# Substitutions in a nanobody designed against Verticillium glutaredoxin

The starting design is a 118-residue nanobody (VHH) with no well-defined position on its target, a glutaredoxin from Verticillium. All structures and binding effects described here are computed rather than measured, and may be mistaken.

Target sequence: MSQAKETVQKYIDDNAVVVFSKTYCPHCKATKQTLNDLGADFLTVELDIRDDGAALQDALEEISGQRSVPNNYISKKHIGGNSDLQTLSKNGQLKKLVQAANAIKA

Starting nanobody: QVQLVESGGGMVQPGGSLRLSCAASGFTSLILSMSWVRRAPGKGPEWVSTIDSIDGTTNYADSVKGRFTISRDNAKNTLYLQMNSLKPEDTALYYCAALFITEKLPHWGQGTQVTVSS

Numbering is sequential along each chain and follows no antibody scheme. Each mutant carries one substitution in the nanobody and is compared with the current lead, the best design up to that point.

## p.Ile54Tyr

Tyrosine in place of Ile54, in CDR2, ranks lower than the starting design. A branched aliphatic side chain becomes a larger aromatic one, but neither design is placed reliably enough for contacts to explain the result.

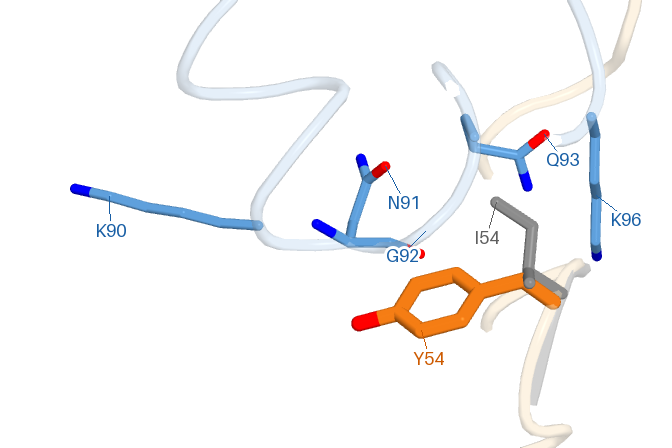
p.Ile54Tyr, with the old binder laid onto the new pose, showing the old side chain in gray, the new one in orange and target residues, including Gln93 and Lys96, in blue. Throughout, dashed lines are the polar contacts of just the one model drawn; only those that persist from model to model count as bonds in the text.

## p.Leu30Tyr

Changing Leu30 of CDR1 to tyrosine weakens predicted binding. The substitution adds bulk and a hydroxyl group, whose surroundings are unknown because the pose remains uncertain.

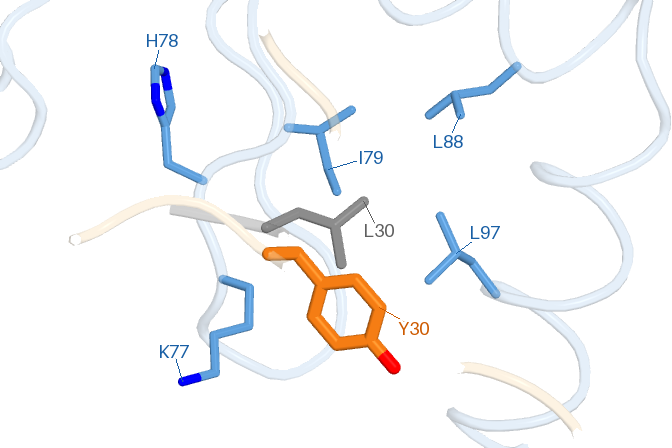
p.Leu30Tyr with target Lys77, His78, Ile79, Leu88 and Leu97.

## p.Phe27Ile

With isoleucine replacing Phe27 in CDR1, computed binding goes down. An aromatic ring is lost, but without a dependable pose the loss cannot be tied to a contact.

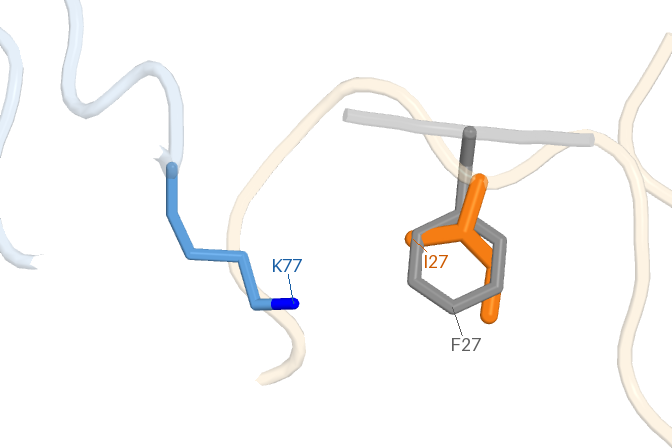
p.Phe27Ile beside target Lys77.

## p.Leu30Ile

The mutant with isoleucine at position 30 ranks lower. Size is conserved while the branch point moves next to the backbone. The binding geometry is unresolved, so the cause stays open.

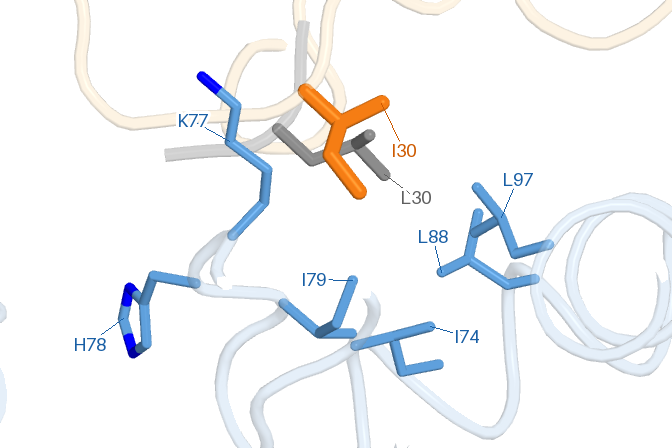
p.Leu30Ile among target residues including His78, Ile79, Leu88 and Leu97.

## p.Ile101Leu

Substituting leucine for Ile101 in CDR3 decreases predicted affinity. Neither isomer gives a trustworthy interface to interpret, and the starting design remains the current lead.

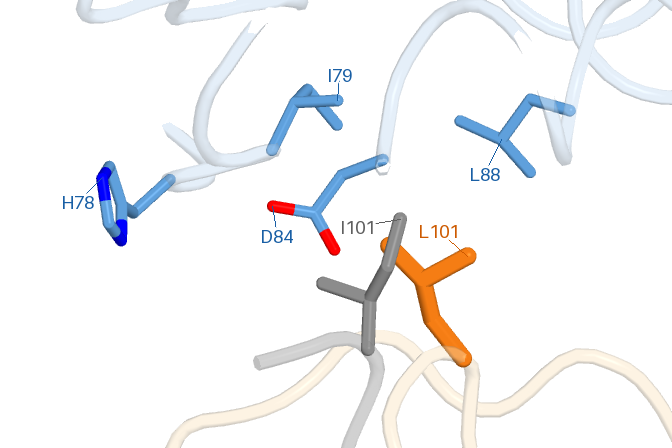
p.Ile101Leu with target His78, Ile79, Asp84 and Leu88.

## p.Asp52Asn

When Asp52 in CDR2 becomes asparagine, predicted binding is stronger. The nanobody now takes a defined position, with Asn52 just grazing Gln93 on a target helix. So light a contact seems unlikely to account for the gain. Because the amide keeps aspartate's shape, the benefit may come from removing a negative charge near the interface. This mutant becomes the current lead.

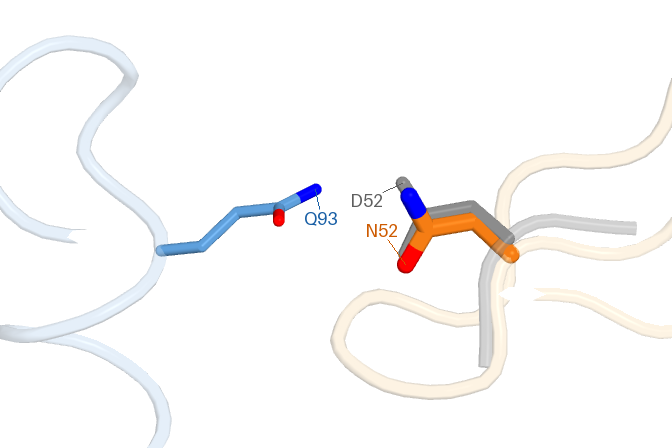
p.Asp52Asn beside target Gln93.

## p.Thr102Arg

Arginine in place of Thr102, in CDR3, ranks far higher. Threonine only brushes target His78, Ile79, Gly80 and Asp84. Arginine lies against target Gln66, His78 and Asp84, and forms a salt bridge with that aspartate. Its long side chain probably serves twice, supplying surface for packing and carrying a positive charge to the carboxylate. Arg102 joins Asn52 in the current lead.

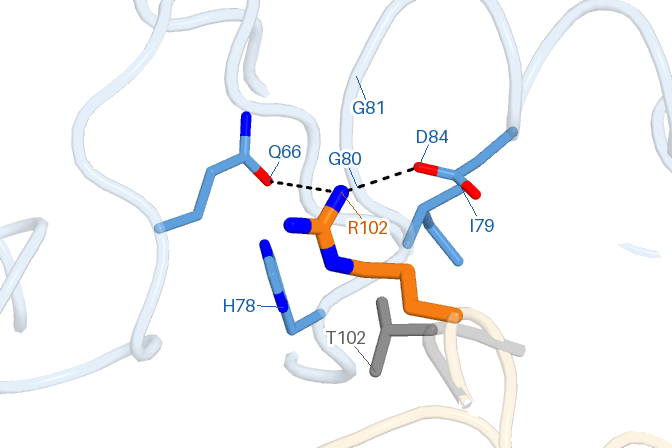
p.Thr102Arg with target residues including Gln66, His78 and Asp84.

## p.Ile54Tyr with Asn52 and Arg102

On this background, tyrosine at position 54 makes predicted binding much weaker. In the current lead, Ile54 rests against the helical target residues Gln93 and Leu97, whereas the mutant has no reliable placement. The ring may be too bulky for that surface, which would also fit its lower rank on the starting background.

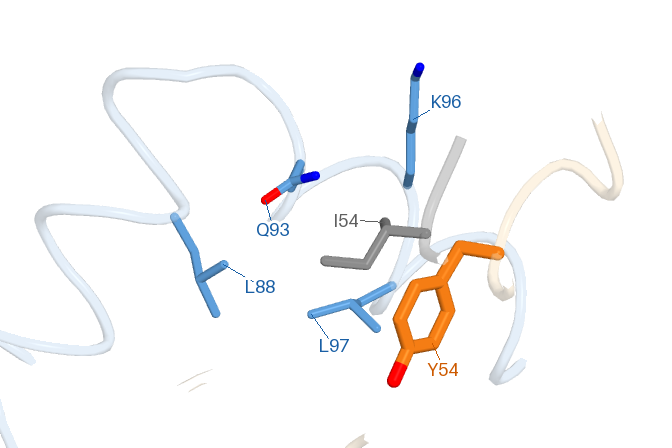
p.Ile54Tyr with target Leu88, Gln93, Lys96 and Leu97.

## p.Arg102Asn

Replacing Arg102 with asparagine sends computed binding sharply down. Asparagine makes a hydrogen bond to target Asp84, but the salt bridge is gone, as is the packing against target Gln66 and His78. A short, neutral partner for the aspartate apparently cannot stand in for arginine's reach and charge.

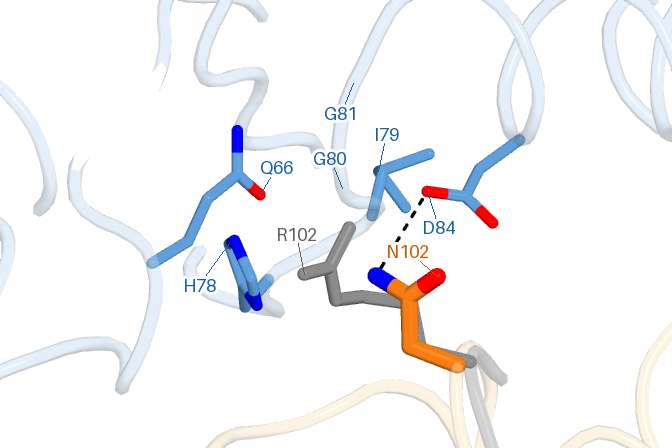
p.Arg102Asn with target residues including Gln66, His78 and Asp84.

## p.Ser29Asp

Aspartate in place of Ser29, in CDR1, greatly decreases predicted affinity. Serine makes glancing contact with Lys77 and His78 on a target strand, and after the substitution the pose becomes uncertain. A nearby lysine might seem to invite an acid, but a larger, strongly hydrated side chain may be hard to fit so close to the strand.

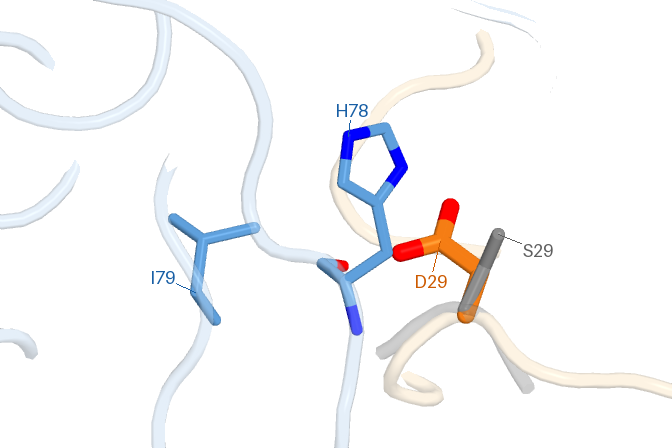
p.Ser29Asp, with the mutant laid onto the earlier design's pose, beside target His78 and Ile79.

## p.Phe100Ile

With isoleucine replacing Phe100 in CDR3, computed binding goes up. Neither residue touches the target consistently, so direct contacts do not explain the result. Elsewhere, nanobody Phe27 gains a backbone hydrogen bond to target Lys77, suggesting that the smaller residue lets CDR1 settle differently against the strand. The current lead now carries Asn52, Ile100 and Arg102.

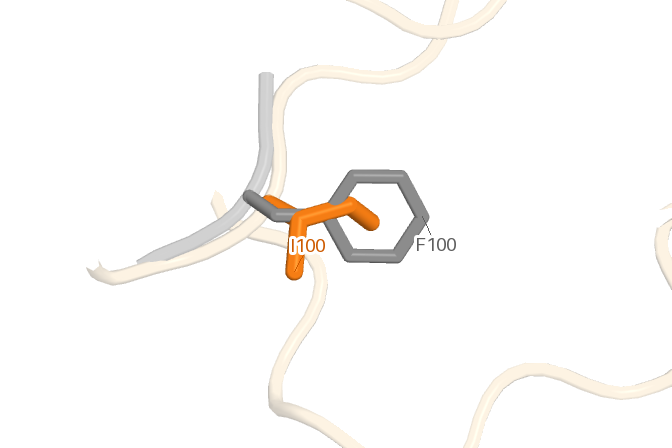
p.Phe100Ile, with no target residue near enough to be drawn.

## p.Ile101Leu with Asn52, Ile100 and Arg102

Leucine at position 101 ranks far lower than the current lead. Ile101 makes hydrophobic contact with target Ile79 on the strand and Leu88 on a helix, while the mutant cannot be positioned with confidence. The two side chains are equal in size and similarly nonpolar, so isoleucine's branching probably matters, either for the fit or for the shape of CDR3.

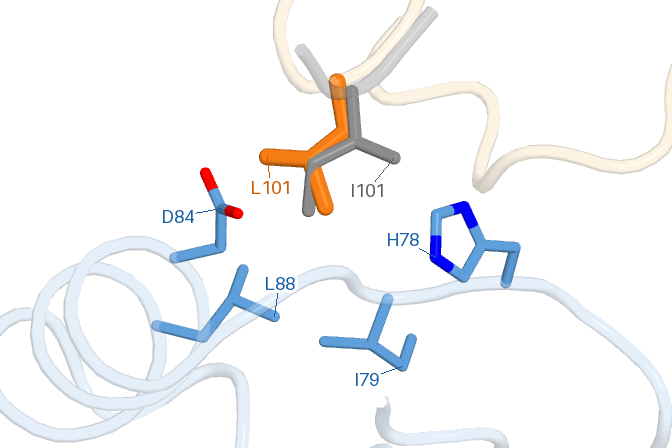
p.Ile101Leu near target His78, Ile79, Asp84 and Leu88.

## p.Arg102Tyr

When Arg102 becomes tyrosine, predicted binding is much weaker. Arginine's contacts with target Gln66, His78 and Asp84 give way to an ill-defined complex. Tyrosine is large but uncharged and less flexible. Taken with threonine and asparagine, it suggests that neither bulk nor hydrogen bonding is enough at this position.

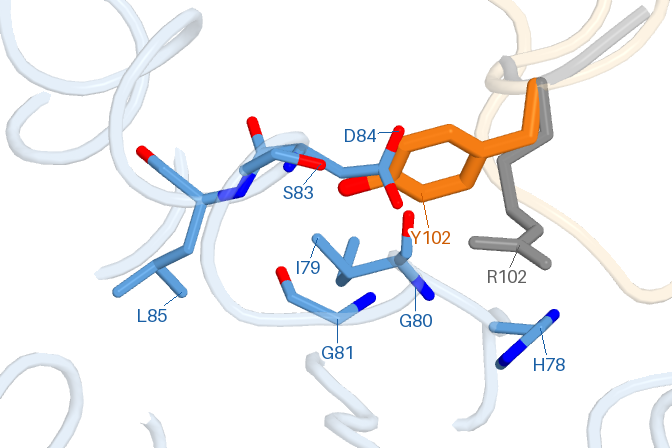
p.Arg102Tyr, with the mutant laid onto the earlier design's pose, near target residues including His78, Gly80 and Asp84.

## p.Leu30Asp

Exchanging Leu30 for aspartate causes a large decrease in predicted affinity. In the current lead, Leu30 shares a main-chain hydrogen bond with target His78 and nestles against target Ile79, Leu88 and Leu97. The mutant has no settled pose, plausibly because burying a carboxylate in this nonpolar patch is costly. The earlier tyrosine and isoleucine results hint that shape also matters, although both come from uncertain complexes.

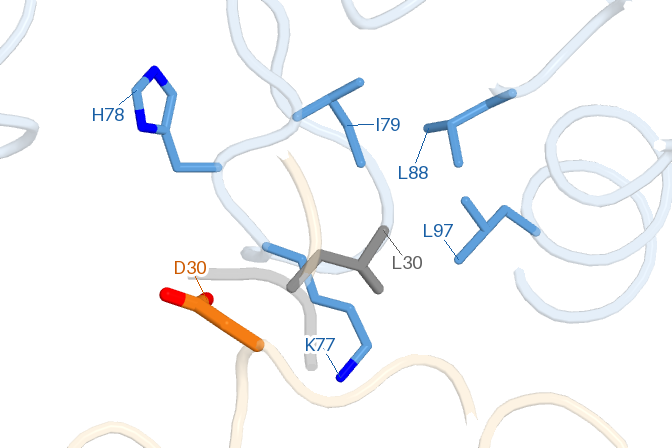
p.Leu30Asp with target Lys77, His78, Ile79, Leu88 and Leu97.

## p.Asp55Phe

Phenylalanine in place of Asp55, in CDR2, ranks lower. Aspartate sits against target Lys96. The ring instead meets target Gly92 and Gln93, while nanobody Ile54 picks up contact with the lysine. These contacts may fail to offset the loss of an acid near a positive charge, although Asp55 shows no salt bridge in the current lead.

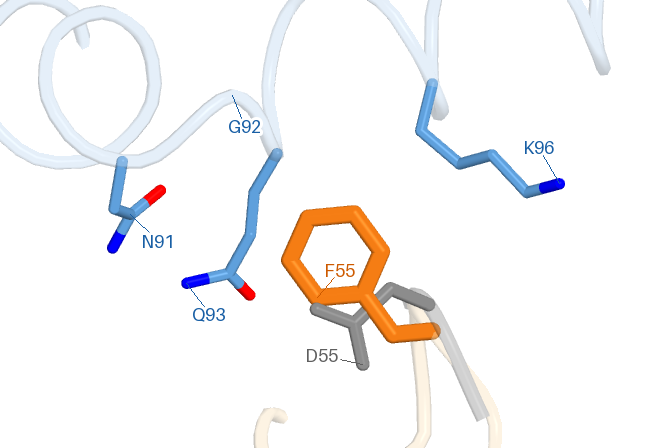
p.Asp55Phe with target Asn91, Gly92, Gln93 and Lys96.

## p.Asn52Tyr

With tyrosine replacing Asn52, computed binding goes down steeply. The faint contact with target Gln93 disappears, and tyrosine finds no lasting partner on the target. Target Lys96 gains contact with nanobody Ile54 and a salt bridge with nanobody Asp55, so contacts alone explain the drop poorly. The bulky ring may shift CDR2 at a cost that outweighs those gains.

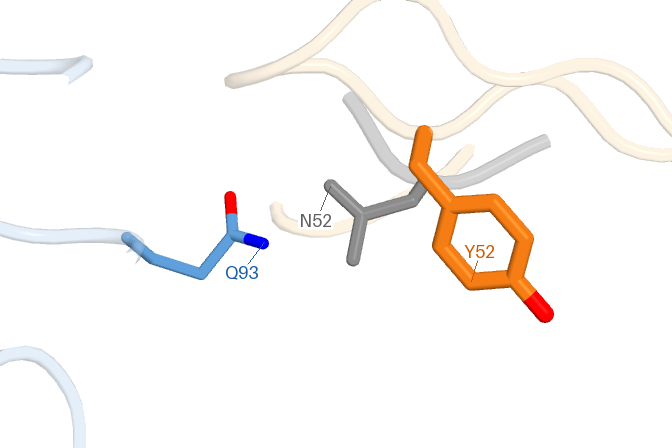
p.Asn52Tyr beside target Gln93.

## p.Ile54Leu

Changing Ile54 to leucine makes predicted binding far weaker. Both residues lie against target Gln93 and Leu97, so their partners do not account for the difference. As tyrosine also ranks lower, the position may favor isoleucine's compact, β-branched shape. The current lead is unchanged.

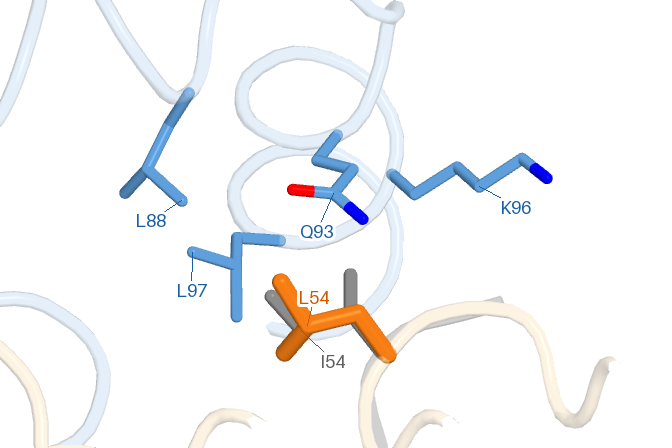
p.Ile54Leu with target Leu88, Gln93, Lys96 and Leu97.

## The design with p.Asp52Asn, p.Phe100Ile and p.Thr102Arg

The best design of the series carries these three substitutions. It ranks far higher than the starting design, and its interface is predicted with confidence.

Final nanobody: QVQLVESGGGMVQPGGSLRLSCAASGFTSLILSMSWVRRAPGKGPEWVSTINSIDGTTNYADSVKGRFTISRDNAKNTLYLQMNSLKPEDTALYYCAALIIREKLPHWGQGTQVTVSS

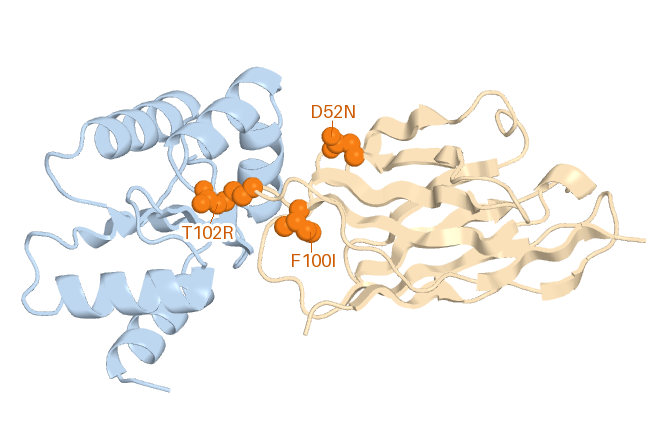
The whole final complex, with the target in pale blue, the nanobody in pale orange and the side chains that differ from the start as orange spheres.

The predictions favor a binder that pairs its backbone with the target strand and covers the adjacent hydrophobic patch. In CDR1, Thr28 and Leu30 form main-chain hydrogen bonds with target His78, and Phe27 adds a backbone hydrogen bond to target Lys77. Nanobody Leu30, Ile54 and Ile101 together cover target Ile79, Leu88 and Leu97. These positions prefer aliphatic side chains of a particular shape, since swapping leucine and isoleucine lowers the rank at each.

Around this core, the predictions favor a long, positive side chain at nanobody position 102 to pair with target Asp84, and aspartate over phenylalanine at position 55, beside target Lys96. They also prefer the small, neutral asparagine at 52 and isoleucine at 100, despite little or no direct contact. The choices to avoid are aspartate at nanobody positions 29, 30 and 52, tyrosine at 30, 52 and 54, and the uncharged residues tried at 102. Isoleucine at 27 is also disfavored, though that comparison rests on uncertain poses.